The target is a putative c' cytochrome from Nitrincola: MKKVALTCLTASLLFGSGMALADAAASVEYRQSVFKVVKWHMDSLGAMARGDVEFNADAAVHHARQVNAMSYMAQEGFGEGTLGGDAKPEIWSNWDQFAGGMERFQEVSGALVVAAEEGSLQALRPAVGQMGQTCRTCHDNFRN

The starting antibody Fv, with VH and VL each numbered sequentially: VH: EVQLVESGGGLVQPGGSLRLSCAASGYTFTKYDIHWVRQAPGKGLEWIGGIDTISGLTIFSPKFKGRFTISADTSKNTAYLQMNSLRAEDTAVYYCARDGSGSAFGYWGQGTLVTVSS VL: DIQMTQSPSSLSASVGDRVTITCRASSSVTNLPVHWYQQKPGKAPKLLIYSTDELQSGVPSRFSGSRSGTDFTLTISSLQPEDFATYYCQQDYNEPTFGQGTKVEIK

Modelled complex:
């Protein structure tokens, strides 16, 4: 029993337990990294929109494009069974609402790129405001 | 032409419930959020909350969290405000409004009157 | 949350006068987006100015918005009879909050 059962049991334990924990932790690290990149670029856009730093049209376009790129990557980090970090379990129990929020994020960040490409602070400010609202709505529902 | 039309207002007793509707037309319903704003007689404007019409996610002024809920039916292009445990101070005209670029409320309905009285 | 304190609460002015309405933000954030609305009796509010100084389409050019620090100003350069209304500011940095309103009466 011990010799044969230990071999089978050890293989099962190493295979199942180690894989499940590593997958969840990797997903948490991935999505946290995506949102750190988003925060970096949104902080720069926000500072320009508030007048805390001088408006730079080329920089605004660069930052907006990075936020939009991240908006298409974020959902991949929320696979089933990846609860962790500040994420609420409601992400997975209300998956259709969460996915709809990601769709809104993609749409609004796309509009942010268009606004930044106009090259004026006048066009940028309302688009940054809309992004802020989109972020707050998702965070209020899905983040601790 | 963008139009928002509220309905469902009326007289209700304290402690009662009422559901308001905001029927939207003239645009793609899921492209914009819907918000509810109220105005008590002789008073100013007060934001209640809003809904993301893609996701169904809502946000609320802290004053209204728990008593009021907002929902939407994309098949009917309609948002709803469900009001429970109504009190006399909830007597107001209730407006729905659509945001747009910049989150300004560029389009408003005509309002519907809710009177809470015993 | 950010409170908007609007002044004056009411004013009377003649046709042709320059009218100024001020909202003061409670936050140290000095460049927050502020919108201005006009509301006539029995009607819904109408957006006049968005993002502090942007004129909404179809709004007469006599309306303008500006900012100085935490003070936001709506100006009507030459008051007209149809400008009898109540005016509201609204901040949009976080959850929307409105000023208490300014009633403009034309004599």
């Amino acid at each position: 029993m011990k010799k044969v059962a230990l071999t089978c049991l050890t293989a099962s334990l190493l295979f199942g337990s180690g894989m499940a924990l590593a997958d969840a932790a990797a997903s948490v690290e991935y999505r946290q990294s995506v949102f750190k990149v988003v925060k970096w670029h949104m902080d720069s856009l926000g500072a320009m929109a508030r007048g805390d730093v001088e408006f730079n049209a080329d920089a605004a376009v660069h930052h907006a494009r990075q936020v939009n790129a991240m908006s298409y990557m974020a959902q991949e980090g929320f696979g089933e069974g990846t609860l962790g970090g500040d994420a609420k379990p409601e992400i997975w129990s209300n998956w259709d609402q969460f996915a709809g929020g990601m769709e809104r994020f993609q749409e609004v960040s796309g509009a942010l790129v268009v606004a930044a490409e106009e090259g004026s602070l006048q066009a940028l400010r309302p688009a940054v405001g809309q992004m802020g609202q989109t972020c707050r709505t998702c965070h209020d529902n899905f983040r601790n | 032409e963008v139009q928002l039309v509220e309905s469902g207002g009326g007289l209700v007793q304290p402690g009662g419930s009422l559901r308001l509707s905001c029927a939207a037309s003239g645009y793609t319903f899921t492209k914009y959020d819907i918000h509810w704003v109220r105005q008590a007689p002789g008073k100013g404007l007060e934001w209640i909350g809003g809904i993301d019409t893609i996701s169904g996610l809502t946000i609320f002024s802290p004053k209204f969290k728990g008593r009021f809920t907002i929902s939407a039916d994309t098949s009917k292009n309609t948002a709803y405000l469900q009001m429970n445990s109504l009190r006399a101070e909830d007597t107001a005209v209730y407006y729905c409004a659509r945001d747009g670029s910049g989150s300004a409320f560029g389009y408003w309905g005509q309002g519907t009157l809710v009177t809470v009285s015993s | 949350d950010i409170q908007m304190t609007q002044s004056p609460s009411s004013l009377s002015a003649s046709v042709g006068d320059r009218v100024t309405i001020t909202c003061r933000a409670s936050s140290s954030v000095t460049n927050l987006p502020v919108h201005w609305y006009q509301q006539k009796p029995g009607k819904a509010p109408k957006l006049l100015i968005y993002s502090t100084d942007e004129l909404q389409s179809g709004v007469p050019s006599r309306f303008s918005g500006s900012r100085s620090g935490t003070d936001f100003t709506l100006t009507i350069s030459s008051l007209q009879p149809e400008d009898f209304a109540t005016y509201y500011c609204q901040q949009d940095y976080n959850e929307p909050t409105f000023g208490q309103g300014t009633k403009v009466e034309i004599k």

Every verdict on binding here, like every structure, comes from prediction rather than measurement.

## Design 1

Q: What do VH T30I and Y32P, both in CDR-H1, do to the starting design?

A: They cause a large predicted loss. Originally, the VH T30 backbone hydrogen-bonds to target R104, which VH Y32 grazes. The variant cannot be placed reliably, so its contacts are unknown, though proline may distort the loop.

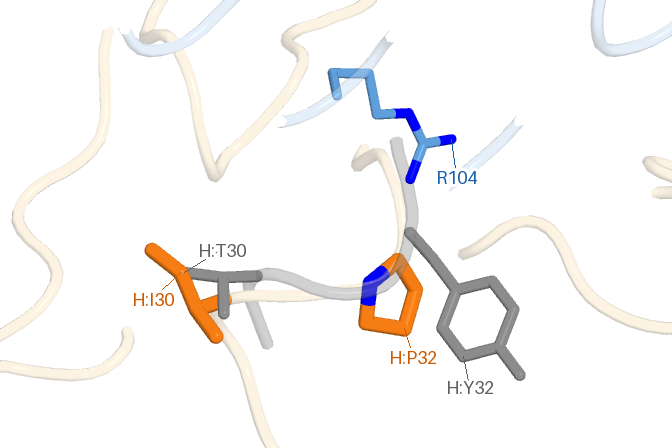
VH T30I and Y32P near target R104, with old side chains gray, new ones orange and target residues blue. Throughout, dashed lines are the polar contacts of just the one model drawn; the text goes by what most predictions agree on, which may be fewer bonds.

## Design 2

Q: How does VL S51R, in CDR-L2, fare?

A: It ranks far worse than the start. VL S51 lies just within reach of target R125, so arginine plausibly brings crowding and charge repulsion, although there is no dependable model of the complex to confirm this.

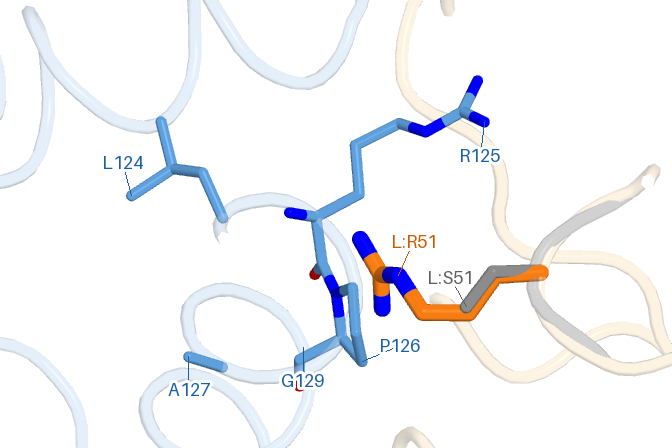
VL S51R, laid onto the earlier pose, near target R125, P126 and G129.

## Design 3

Q: What follows from VH S103R, in CDR-H3?

A: Predicted affinity is lower. Arginine still rests against target Q133, but the backbone hydrogen bond to target Q130 disappears, as does the salt bridge from VL D53 to target R125. The long side chain may shift how the antibody sits.

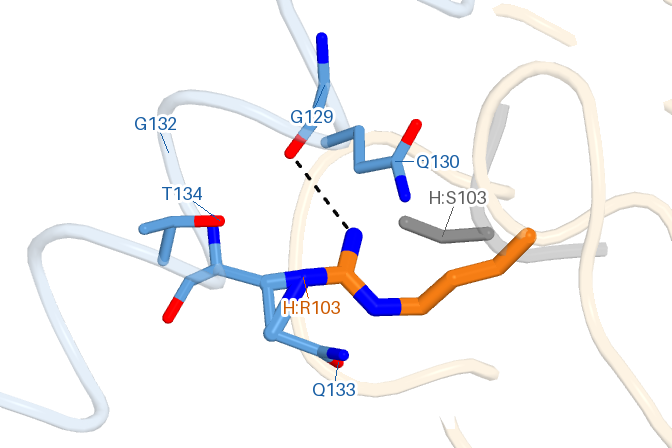
VH S103R beside target G129, Q130 and Q133.

## Design 4

Q: What about VH S103H together with VH D52E, in CDR-H2?

A: The pair is predicted to impair binding. VH E52 touches target R104 and T137 but lacks aspartate's salt bridge to R104, which also loses hydrogen bonds from VH T30 and T53. Histidine at VH 103, like arginine, gives up the bond to target Q130. Either larger side chain could be responsible.

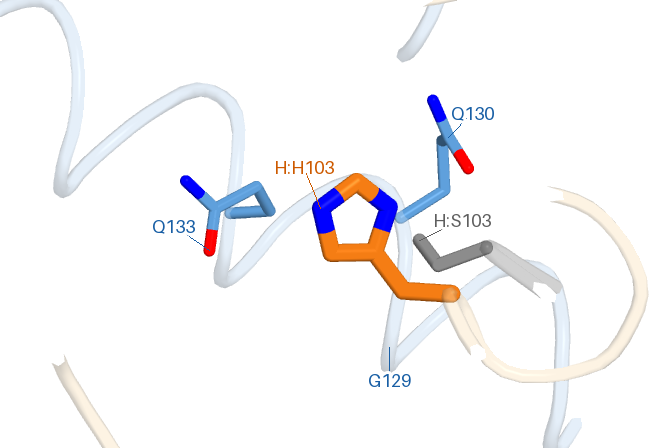
VH S103H beside target G129, Q130 and Q133.

## Design 5

Q: How does combining VH S101P in CDR-H3 with VL N31Q in CDR-L1 turn out?

A: The design ranks worse. VH 101 still skims target P126, and VL 31 still lies against target R50, so the contacts do not explain the result.

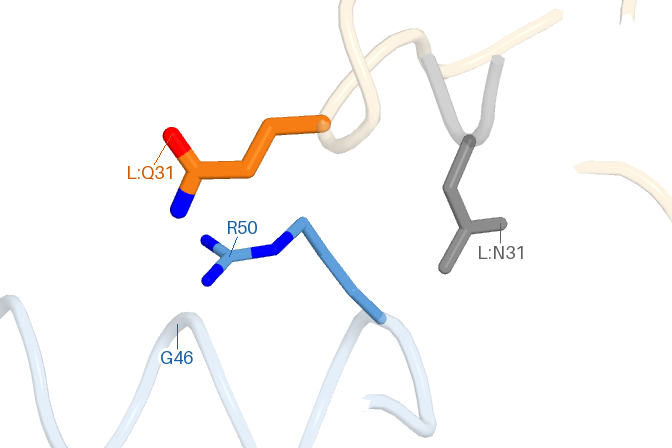
VL N31Q near target G46 and R50, with the old binder laid onto the new pose.

## Design 6

Q: What is the effect of VH S55N in CDR-H2 plus VL E95W in CDR-L3?

A: They are predicted to be strongly deleterious. Beforehand, VH S55 sits against target G100, and VL E95 is near the like-charged target D140. The variant's placement is uncertain, so poorly accommodated bulk at either site is only a guess.

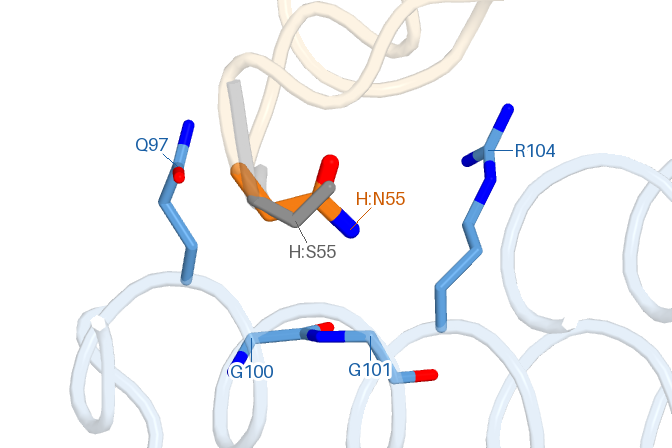
VH S55N among target Q97, G100, G101 and R104.

## Design 7

Q: The start is still the best design so far. How does VL E54F, in CDR-L2, compare?

A: It is predicted to improve binding and is carried forward. Glutamate only brushes target Q122 and R125, whereas phenylalanine settles against Q122 and P126. The proline ring and the carbon portion of glutamine probably suit an aromatic partner better than a charged one.

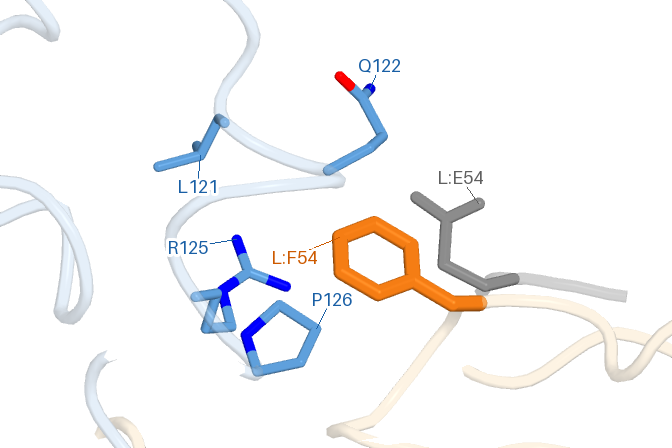
VL E54F beside target L121, Q122, R125 and P126.

## Design 8

Q: What happens on adding VH D99H in CDR-H3 and VL Y93W in CDR-L3?

A: The pair is predicted to be neutral and is not kept. VH 99 goes from a hydrogen bond with target Q130 to a faint contact, and VL 93 loses its backbone bond to target R136. Those bonds may be dispensable here.

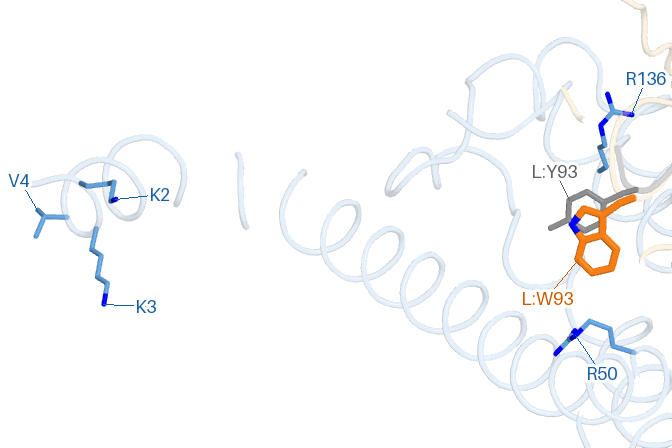
VL Y93W with target K2, K3, V4, R50 and R136.

## Design 9

Q: Where do VH I54L in CDR-H2 and VH S101D in CDR-H3 leave predicted affinity?

A: It is higher, and both substitutions are kept. Leucine retains contact with target E103 and R104 but leaves G100, while VH 101, previously without a stable partner, just reaches target Q130. Elsewhere, VL D92 gains a hydrogen bond to target Q133 and VH S103 meets target G129, though VH D99 loses its bond to Q130. The benefit may be indirect, and neither substitution can be credited alone.

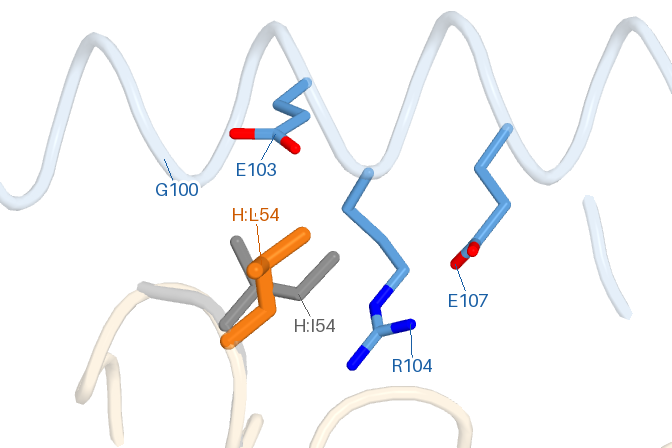
VH I54L beside target G100, E103, R104 and E107.

## Design 10

Q: How do VL D53S and F54L, in CDR-L2, compare with the best design so far?

A: They rank about the same and are left out. At VL 53, a hydrogen bond replaces the salt bridge to target R125. Leucine keeps contact with target Q122 and P126, though not R125, suggesting that another hydrophobic side chain can cover this patch.

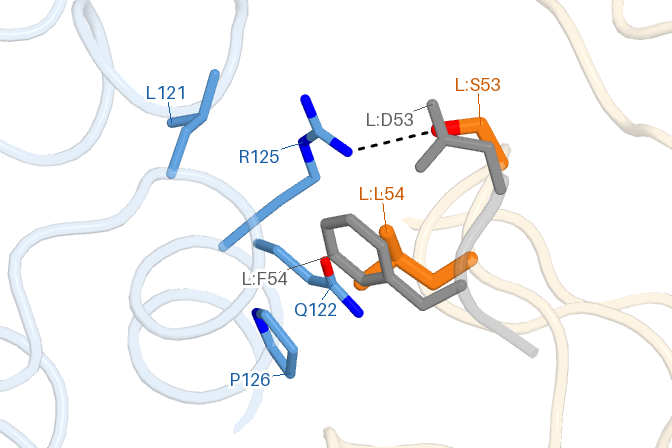
VL D53S and F54L near target Q122, R125 and P126.

## Design 11

Q: What comes of VH Y32R in CDR-H1 with VL N94W in CDR-L3?

A: The result is a predicted loss. Tryptophan keeps the backbone bond to target R136 and adds packing there, while VH 32 still only grazes target R104. However, the VH D33 salt bridge to R104 goes, along with hydrogen bonds from VL D92 to target Q133 and VL Y93 to R136. These losses may outweigh the new packing.

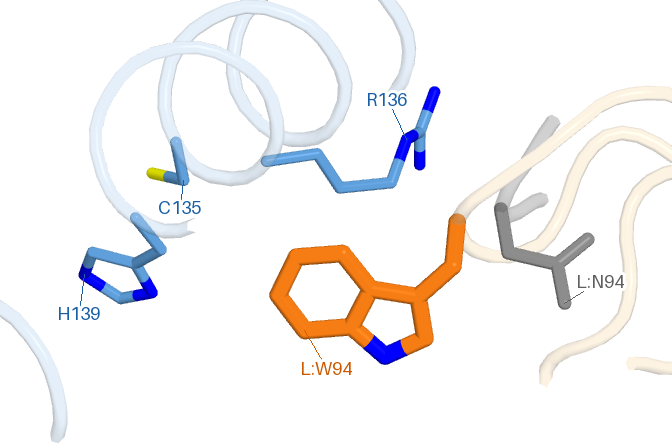
VL N94W near target C135, R136 and H139.

## Design 12

Q: How does the design respond to VH K31Y in CDR-H1 and VH G102T in CDR-H3?

A: Predicted affinity is much lower. Tyrosine preserves the backbone bond to target R104 but cannot replace lysine's salt bridge to target E107, and the VH D33 bridge to R104 also breaks. Threonine contacts target P126 more fully than glycine, and hydrogen bonds form elsewhere with target Q130 and R50, but these apparently do not compensate.

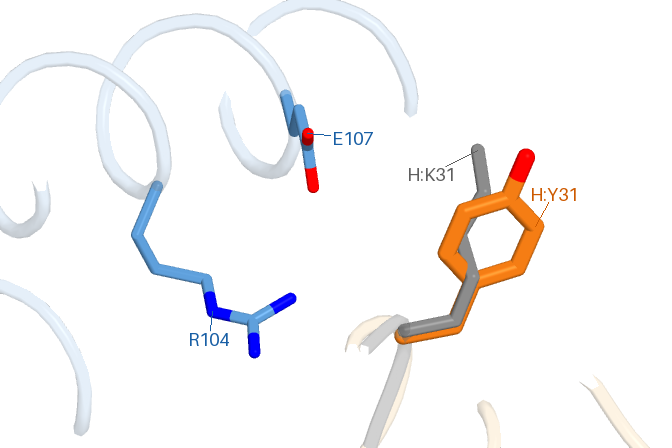
VH K31Y beside target R104 and E107.

## Design 13

Q: What do VL N94G and E95K, neighbors in CDR-L3, bring?

A: They bring a predicted gain, and both are carried forward. Glycine maintains the backbone bond to target R136. VL E95 has no lasting contact, whereas lysine forms a salt bridge with target D140. Meanwhile, VH I59 shifts from target T137 to R136. Matching the acidic D140 is a likely reason, although lysine is not tested alone.

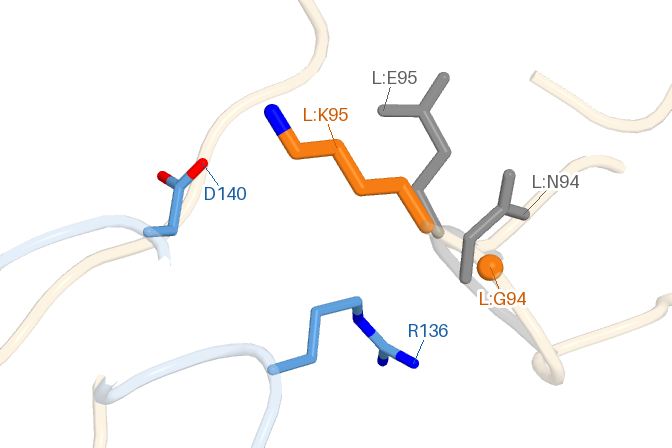
VL N94G and E95K beside target R136 and D140.

## Design 14

Q: What if VH L54I restores the original CDR-H2 residue, alongside VH D99E in CDR-H3?

A: This ranks worse than the best design so far. Isoleucine regains target G100, and glutamate hydrogen-bonds to target Q130 and Q133, where aspartate only brushes Q133. Yet VH S103 and VL D92 lose their bonds to Q133, and VH K31 loses its bridge to target E107. The new bonds may be worth less than those displaced.

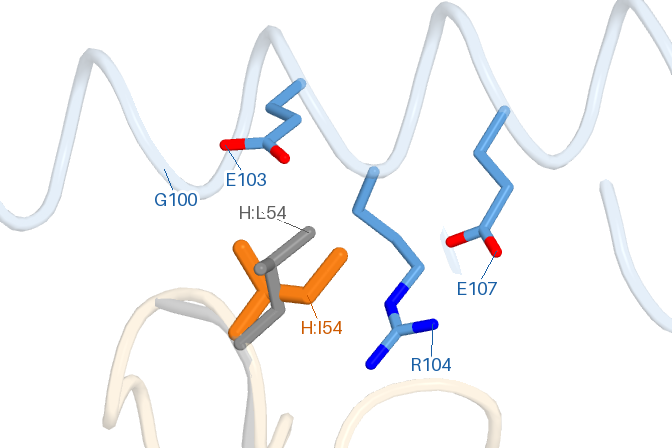
VH L54I beside target G100, E103, R104 and E107.

## Design 15

Q: How do VL F54H in CDR-L2 and VL D92N in CDR-L3 perform?

A: Together they are predicted to be deleterious. Histidine hydrogen-bonds to the target Q122 backbone and meets P126, but gives up phenylalanine's contacts with target L121 and R125. Asparagine keeps the bond to target Q133 and loses the backbone bond to target R136. Either reduced hydrophobic contact or a looser CDR-L3 could account for this.

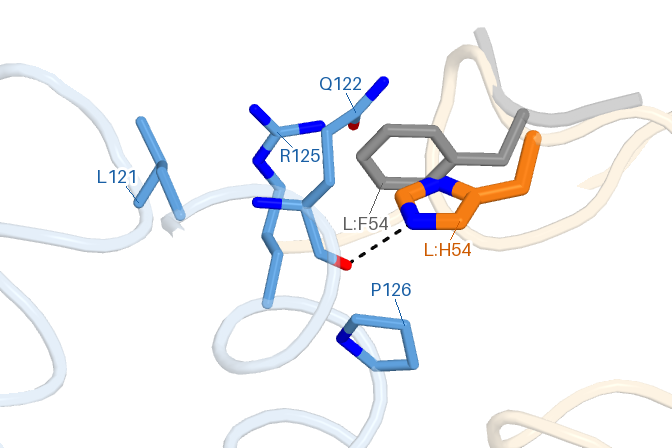
VL F54H beside target L121, Q122, R125 and P126.

## What this target wants

Design 13 is the overall best, carrying VH I54L and S101D with VL E54F, N94G and E95K. It ranks far better than the start, and its interface is predicted with confidence.

Its sequence: VH: EVQLVESGGGLVQPGGSLRLSCAASGYTFTKYDIHWVRQAPGKGLEWIGGIDTLSGLTIFSPKFKGRFTISADTSKNTAYLQMNSLRAEDTAVYYCARDGDGSAFGYWGQGTLVTVSS VL: DIQMTQSPSSLSASVGDRVTITCRASSSVTNLPVHWYQQKPGKAPKLLIYSTDFLQSGVPSRFSGSRSGTDFTLTISSLQPEDFATYYCQQDYGKPTFGQGTKVEIK

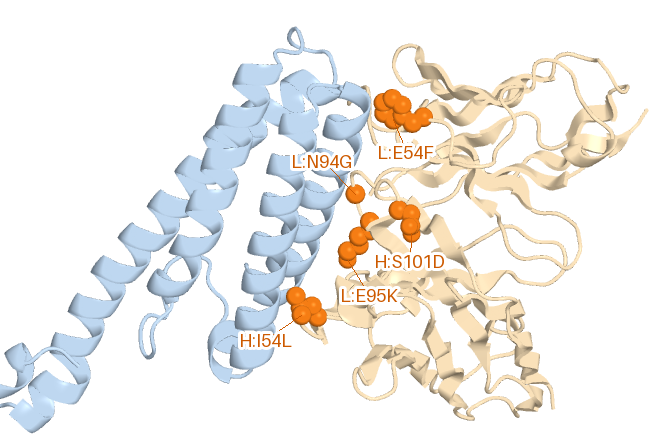
The final complex, with the target pale blue, the binder pale orange and side chains that differ from the start as orange spheres.

In VH, the predictions favor complementary charges: D33 and D52 against target R104, and K31 against target E107. Every design seen to lose one of these bridges ranks worse, though always with other changes. Hydrophobic VH L54, L57 and I59 supply packing, and a small serine at VH 103 suits the surface around target G129 and Q133.

In VL, they favor a hydrophobic residue at 54 beside target L121, Q122 and R125, with E54F the only predicted gain isolated to one substitution. They also favor a CDR-L3 that offers backbone hydrogen bonds to target R136 and, probably, a positive residue at VL 95 facing target D140. VL 53, VL 93 and VH 99 appear to tolerate some change.

The predictions argue against arginine at VL 51, bulk at VH 103 and, less certainly, proline in CDR-H1 or CDR-H3. They also disfavor adding contacts at the expense of the salt bridges to target R104 and E107.